# Editing a minibinder against the Enterobacter type IV secretion protein Rhs

The target was the type IV secretion protein Rhs from Enterobacter, possibly a single domain of it.

Target sequence: MACIPIYPPRGLEILREHIRLARARHEVQNMAAPLTYTWFYERVRNGGPWDYKQHKRAYADFGNFHYGAVGYAACIPAKILLIAAGAAQWKAGTSRPEWGNFTGTPPFGDDPIDQFWIKQGIDYVKQHHF

Starting binder sequence: MSEDVEFVRFIFIMVDAVTKLKSGESAEEAFKEFEKKGKKESKNNPDFKKVYKKHYPKFKKQVLEWLKKQKQ

Predicted starting complex, target first:
Amino acid sequence: MACIPIYPPRGLEILREHIRLARARHEVQNMAAPLTYTWFYERVRNGGPWDYKQHKRAYADFGNFHYGAVGYAACIPAKILLIAAGAAQWKAGTSRPEWGNFTGTPPFGDDPIDQFWIKQGIDYVKQHHF
Amino acid sequence: MSEDVEFVRFIFIMVDAVTKLKSGESAEEAFKEFEKKGKKESKNNPDFKKVYKKHYPKFKKQVLEWLKKQKQ
Repeated sequence: MACIPIYPPRGLEILREHIRLARARHEVQNMAAPLTYTWFYERVRNGGPWDYKQHKRAYADFGNFHYGAVGYAACIPAKILLIAAGAAQWKAGTSRPEWGNFTGTPPFGDDPIDQFWIKQGIDYVKQHHF
Repeated sequence: MSEDVEFVRFIFIMVDAVTKLKSGESAEEAFKEFEKKGKKESKNNPDFKKVYKKHYPKFKKQVLEWLKKQKQ
């Protein structure tokens, strides 16, 4: 059973809608199409419309949960989502040495707390048939 | 080095190329830049080279098909 983070007003309704959008991109294929990765990146990137920590810092955990859930619903493999989060942390210059490197083992150079919430988001989608 | 890590590298190069296409860069120039980056990353990295060979043809085909639909 997935842990649910603190979420914005109507956050779970918003999440379900974004999961539906993600699934609609891949109804015919079992794996993310190349253009779907760009679609997802444009929305979840720093400063994008789905960067929920930008809305309010209290929603940082929801942002990671949402990233994991929506990314997985878009047929991006779970391990790719976790590695990519670490790579984004390194590109932003916000990684710490004790977090390792995105080329290594978990947490791939990402904050372990962020990795936890990404996994909870993935598990949420696996447990619910949206 | 894991193929998953090299696939993430490939994804970021791919995202950059598609972003440039959406901003008006020609398909010829965007794929030329992508291929240059792909060859550079393949040098001394056989795991990336494998990922590139596996995924780039499908990426290019799908992007070109998408561009044709944008003209309709």

All structures and binding effects described here are model predictions, and experiments might show something different.

## Trial 1: F7V + F59Y

In the starting design, which served as the first reference, binder F7 lay against target Y37 and I80, and binder F59 against target P34. F7V + F59Y was predicted to destabilize the complex. Y59 kept P34 and added target A33, but V7 reached only I80. Valine may be too short to span both target side chains.

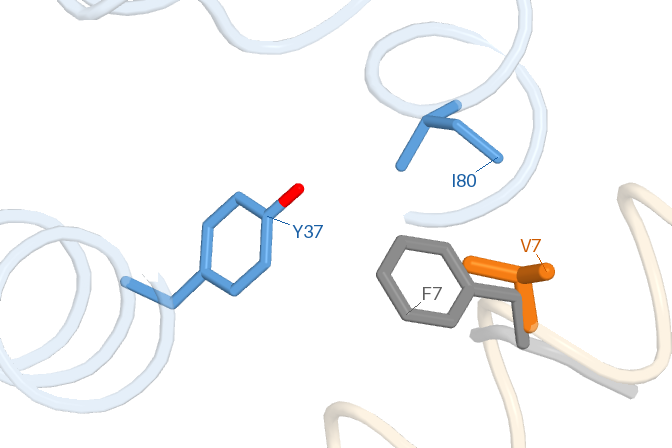
F7V beside target Y37 and I80, with the old side chain gray, the new one orange and target residues blue. Each close-up shows one of several predicted models, with close polar atoms joined by dashes; the text counts only contacts that most of the models share.

## Trial 2: F12L + K22E

Binder F12 rested on target A87, and binder K22 formed a salt bridge with target E42. The prediction for F12L + K22E was a large destabilization. L12 only grazed A87, E22 had no lasting partner, and binder V5 lost target I83 and F102. Placing an acid near E42 and shrinking a hydrophobic side chain could both have contributed.

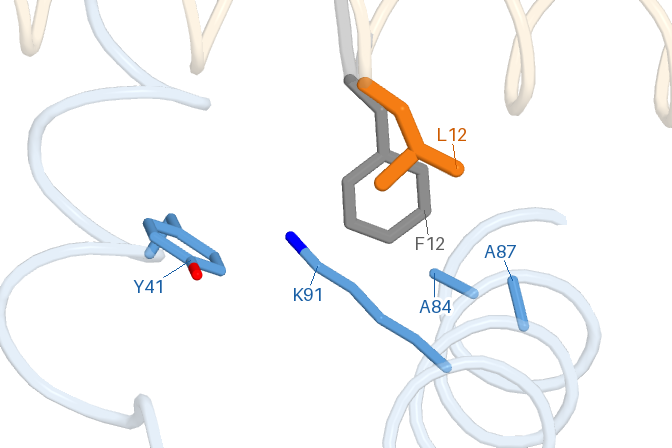
F12L with target Y41, A84, A87 and K91.

## Trial 3: M14F + W66Y

Binder M14 touched target P34 and Y37, while binder W66 met target L35. M14F + W66Y left predicted stability about the same. Y66 retained L35, and F14 kept only P34, but binder F59 gained Y37, perhaps compensating.

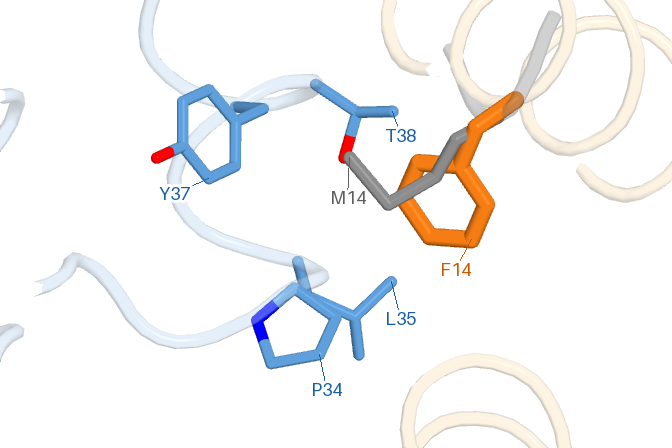
M14F with target P34, L35, Y37 and T38.

## Trial 4: F7M + Y56F + Q62E

Binder F7 spanned target Y37 and I80, binder Y56 made no consistent target contact, and binder Q62 lay against target P34. F7M + Y56F + Q62E was predicted to stabilize the complex and became the reference.

M7 preserved the phenylalanine's contacts, and F56 stayed off the interface. E62 rested against target L35 and hydrogen-bonded to its backbone. Backbone NH groups at the start of a helix often lack partners and suit a carboxylate, which offers a plausible explanation, although the edits were not tested separately.

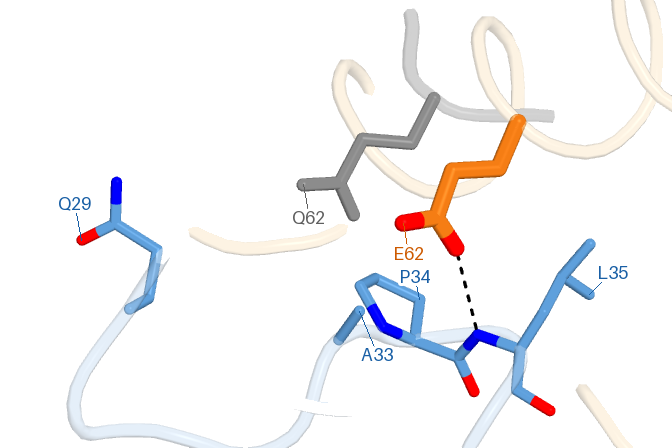
Q62E with target Q29, A33, P34 and L35.

## Trial 5: D4P + V15G + H55Y

Binder D4 touched target K79 and I80, forming a salt bridge with the lysine. Binder V15 sat against target T38 and Y41, and binder H55 brushed target M31 and P34. Together, D4P + V15G + H55Y destabilized the modelled complex.

P4 touched only K79, without the bridge, G15 scarcely reached T38 and Y41, and Y55 grazed P34. New contacts, including a salt bridge from binder D16 to target K91, evidently did not compensate. Glycine both removes nonpolar surface and tends to weaken a helix, making it a likely cause.

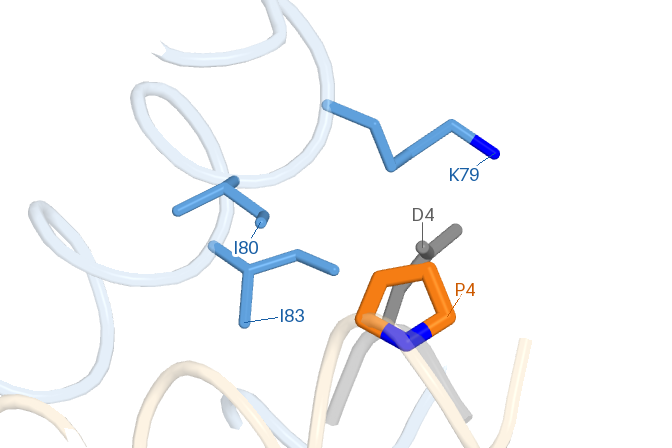
D4P with target K79, I80 and I83.

## Trial 6: V15G + S23G + K58Q

Binder V15 contacted target T38 and Y41, binder S23 had no regular partner, and binder K58 leaned on target P34. Destabilization was predicted for V15G + S23G + K58Q. Q58 kept P34 and G23 remained unengaged, while G15 made only faint contact. Binder D16 gained a hydrogen bond to Y41, but this apparently could not replace the valine's packing.

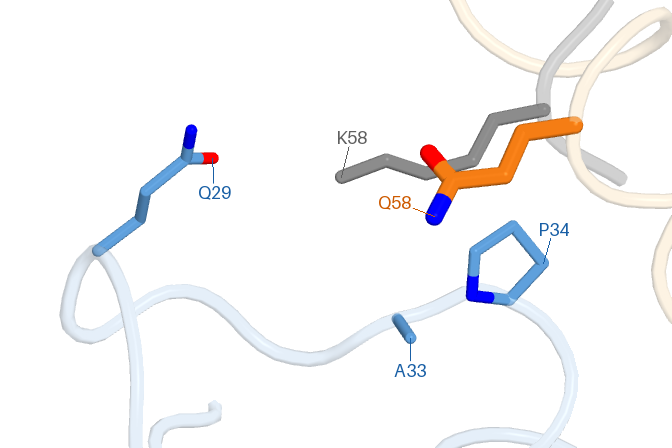
K58Q with target Q29, A33 and P34.

## Trial 7: R9K + V15F + E62Q

Binder R9 lay along target F102, binder V15 against target T38 and Y41, and binder E62 at the backbone of target L35. R9K + V15F + E62Q was predicted to destabilize the complex. K9 and Q62 preserved their predecessors' contacts, including the hydrogen bond, while F15 traded T38 for target E42. The ring may have fitted the valine's site poorly, though losing the charge at binder position 62 could also have mattered.

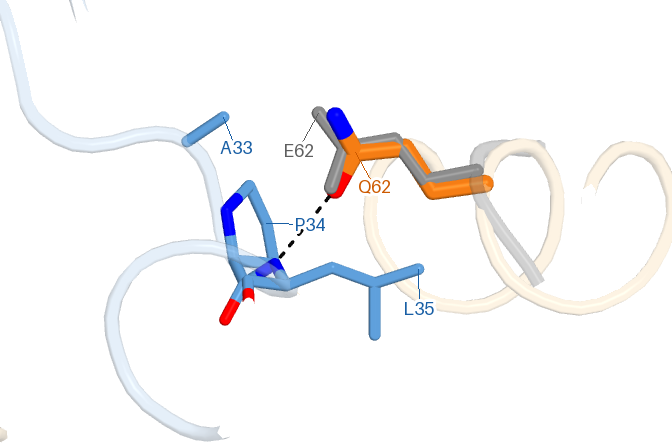
E62Q with target A33, P34 and L35.

## Trial 8: V5W + I11F + W66L

Binder V5 nestled among target I83, F102 and T103, binder I11 met target Y37, and binder W66 now only skimmed target L35. V5W + I11F + W66L strongly destabilized the predicted complex. W5 lost I83, F11 added target Y41, and L66 left the interface. The larger rings may have prevented the binder's first helix from seating closely.

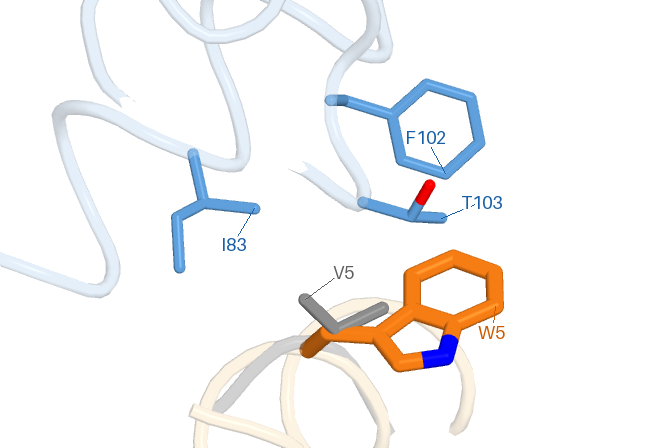
V5W with target I83, F102 and T103.

## Trial 9: I11L + E62L

Binder I11 rested against target Y37, and binder E62 hydrogen-bonded to the target L35 backbone. With I11L + E62L, a large destabilization was predicted. L11 kept Y37, but L62, whose side chain cannot hydrogen-bond, only grazed L35. Binder V15 shifted from target T38 to Y37, binder M7 lost Y37, and binder K58 lost target P34. Either the missing bond or the altered branching at binder position 11 could have unsettled this region.

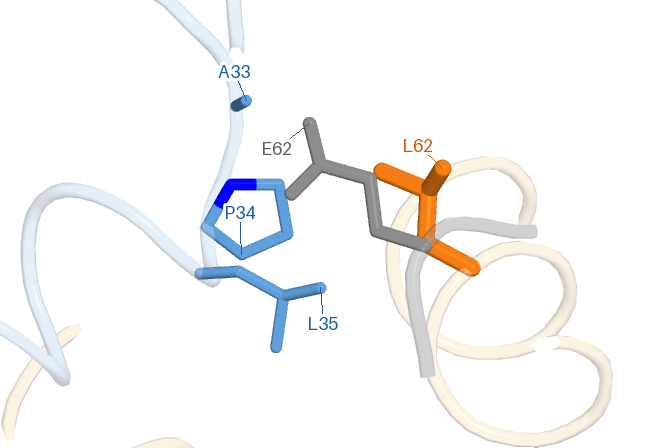
E62L with target A33, P34 and L35.

## Trial 10: F12Y + K58Q

In the reference, binder F12 contacted target Y41, A87 and K91, and binder K58 touched target P34. F12Y + K58Q had essentially no effect on predicted stability. Y12 lost A87 but kept Y41 and K91, and Q58 stayed on P34. An aromatic ring of similar size seemed sufficient at binder position 12.

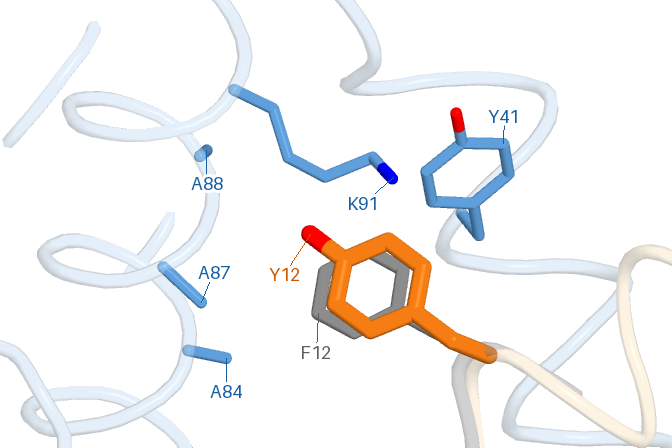
F12Y with target Y41, A84, A87, A88 and K91.

## Trial 11: K22Y + E62A

Binder K22 paired with target E42, and binder E62 bonded to the backbone of target L35. K22Y + E62A was predicted to destabilize the complex greatly. Y22 merely brushed target T38, and A62 hardly reached target P34 and L35. Binder K58 and F59 lost P34 and L35, respectively, although binder W66 settled onto L35. Removing the salt bridge and the hydrogen bond together probably explained the loss.

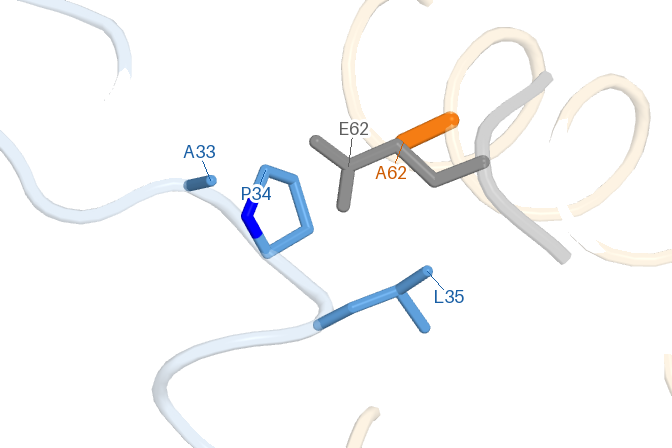
E62A with target A33, P34 and L35.

## Trial 12: M1N + D4P

Binder M1 grazed target G104, while binder D4 touched target I80 and formed a salt bridge with target K79. M1N + D4P stabilized the modelled complex and was carried forward as the new reference.

N1 had no persistent partner and P4 touched only K79, so the contacts did not explain the gain. Proline is often well accommodated in the first turn of a helix and may have helped organize it.

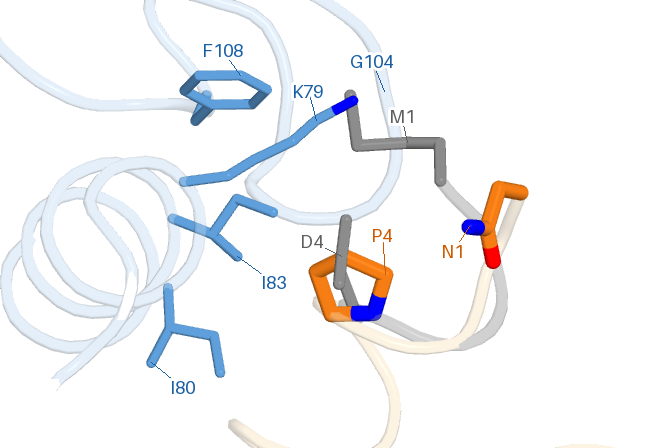
D4P and M1N with target K79, I80, I83, G104 and F108.

## Trial 13: F12W + F59L + E62R

Binder F12 met target Y41, A87 and K91. Binder F59 and E62 both lay against target P34 and L35, with E62 supplying the backbone hydrogen bond. The models indicated strong destabilization for F12W + F59L + E62R.

W12 exchanged Y41 for target A88, and both L59 and R62 disengaged. The binder's first helix gained contacts with P34 and L35 but lost some with target Y37 and T38, suggesting that it had shifted. Arginine would be a poor partner for backbone NH groups, though any of the edits might have contributed.

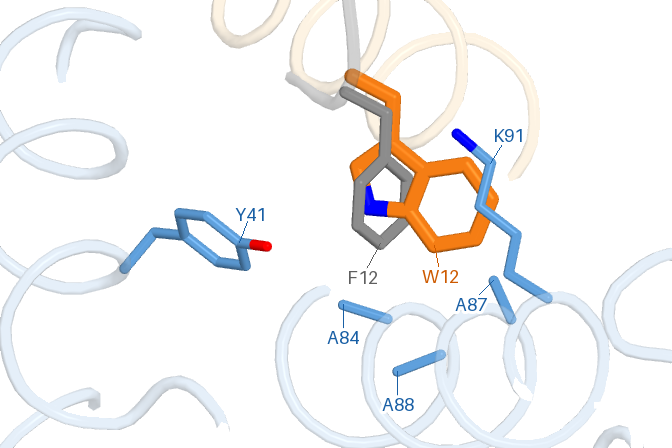
F12W with target Y41, A84, A87, A88 and K91.

## Trial 14: V15G + H55Y

Binder V15 lay against target T38 and Y41, and binder H55 now touched target M31. V15G + H55Y was predicted to destabilize the complex severely. G15 made only marginal contact, as did Y55 with M31 and target P34. Binder F12 gained target A88 and binder D16 paired with target K91, as in trial 5, again apparently without offsetting the missing valine.

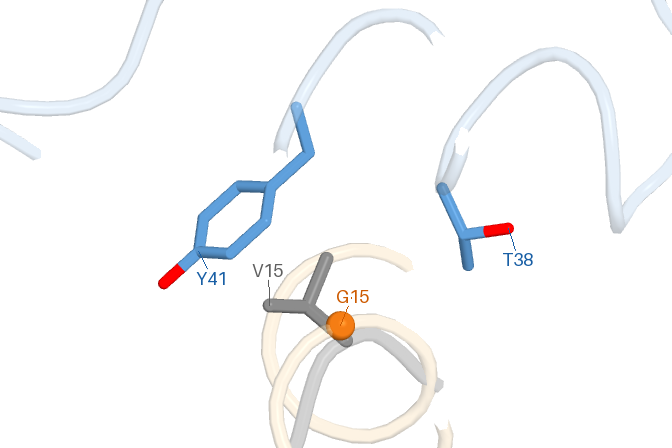
V15G with target T38 and Y41.

## Trial 15: N45S + H55Y + K58Q

Binder N45 sat in a loop without lasting target contact, while binder H55 and K58 touched target M31 and P34, respectively. Predicted stability was largely unchanged by N45S + H55Y + K58Q. S45 stayed unengaged, and Y55 and Q58 kept the same partners. This tolerance of H55Y pointed to V15G as the main liability in trial 14.

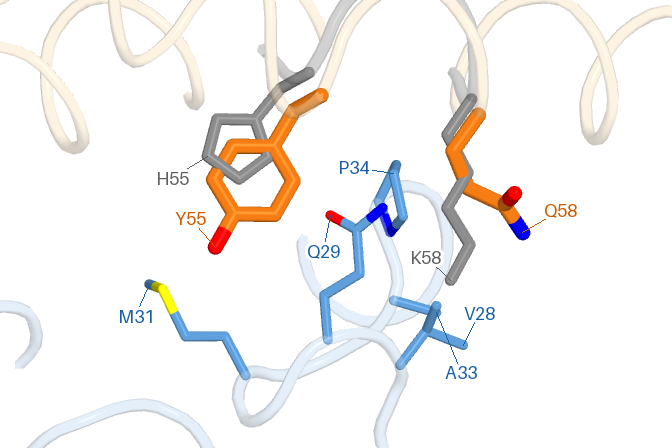
K58Q and H55Y with target V28, Q29, M31, A33 and P34.

## Trial 16: V15G + K58Q

Binder V15 contacted target T38 and Y41, and binder K58 contacted target P34. V15G + K58Q was computed to destabilize the complex. Q58 retained P34, whereas G15 lost Y41 and only brushed T38. Because K58Q had been tolerated in trials 10 and 15, the glycine was the probable cause.

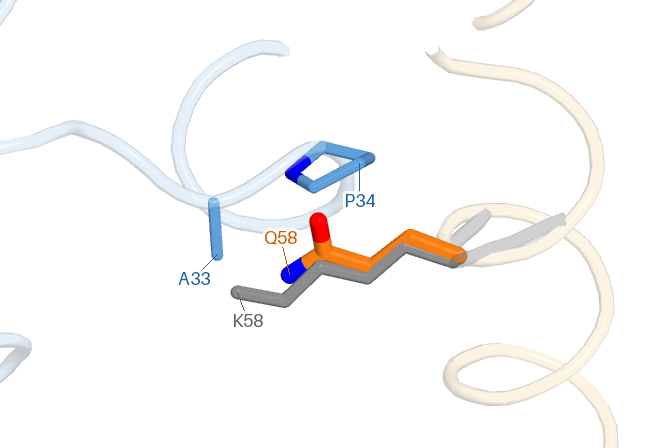
K58Q with target A33 and P34.

## Trial 17: S2K + T19A + K58Q

Neither binder S2 nor T19 consistently touched the target, while binder K58 rested on target P34. S2K + T19A + K58Q neither stabilized nor destabilized the predicted complex appreciably. K2 and A19 found no partners, and Q58 again kept P34, a contact that seemed not to need a positive charge.

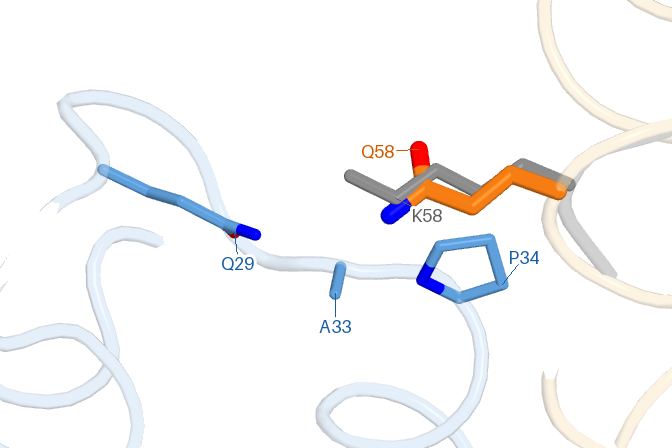
K58Q with target Q29, A33 and P34.

## Trial 18: V5T + M7K

Binder V5 met target I83, F102 and T103, and binder M7 spanned target Y37 and I80. A large predicted destabilization followed V5T + M7K. T5 lost I83, K7 lost Y37, and binder F12 lost target K91. Both edits roughly preserved size while adding polarity, which probably suited this hydrophobic surface poorly.

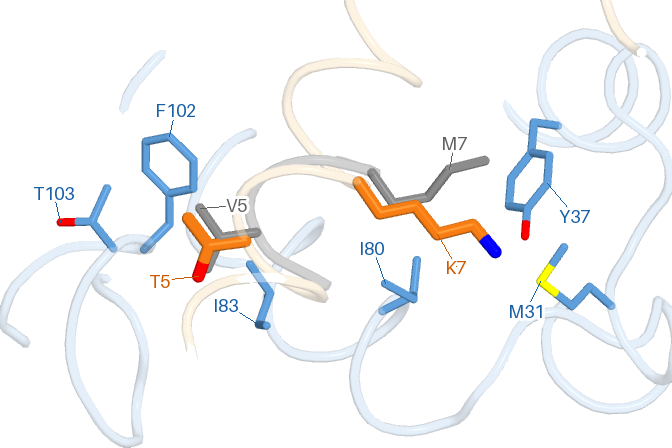
V5T and M7K with target M31, Y37, I80, I83, F102 and T103.

## Trial 19: S2N + P4D + E62Q

Binder S2 had no stable partner, binder P4 touched target K79, and binder E62 contacted target P34 and L35, bonding to the latter's backbone. S2N + P4D + E62Q was predicted to destabilize the complex.

N2 stayed unengaged, and D4 regained target I80 but not the salt bridge. Q62 kept the hydrogen bond but lost P34, and binder F59 lost L35. The result was consistent with a preference for proline at binder position 4, glutamate at 62, or both.

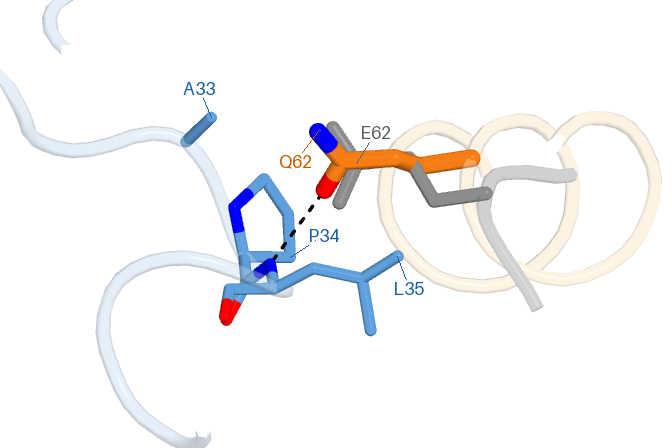
E62Q with target A33, P34 and L35.

## The final design

The best design was the reference from trial 12, carrying M1N + D4P + F7M + Y56F + Q62E. It was predicted to form a much more stable complex than the starting design, and its interface was modelled with confidence.

Final binder sequence: NSEPVEMVRFIFIMVDAVTKLKSGESAEEAFKEFEKKGKKESKNNPDFKKVYKKHFPKFKKEVLEWLKKQKQ

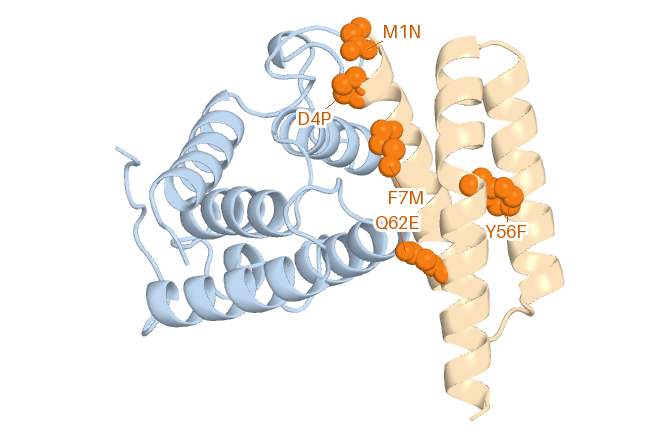
The final complex, with the target pale blue, the binder pale orange and side chains that differ from the start shown as orange spheres.

## What this target wants from a binder

The predictions favored a closely fitting hydrophobic face on the binder's first helix. This meant valine at position 5 against target I83, F102 and T103, methionine or phenylalanine at 7 across target Y37 and I80, and isoleucine at 11 on Y37. Phenylalanine or tyrosine suited position 12 near target Y41 and K91, and valine suited 15 against target T38 and Y41. Binder V8, M14 and V18 completed this face, although V8 and V18 were never varied.

Among polar interactions, the models favored binder K22 opposite target E42 and binder E62 at the target L35 backbone, with an aromatic residue at binder position 59 beside target P34. Proline at binder position 4, together with N1, was preferred despite the loss of the salt bridge to target K79. Binder positions 2, 19, 45, 55 and 58 tolerated the substitutions in trials 15 and 17.

The clearest edit to avoid was glycine at binder position 15. The predictions also disfavored designs with polar or very differently sized side chains at 5 and 7, without the lysine at 22, or without a hydrogen-bond acceptor at 62. Because edits were always tested in combination, these individual preferences remain inferences.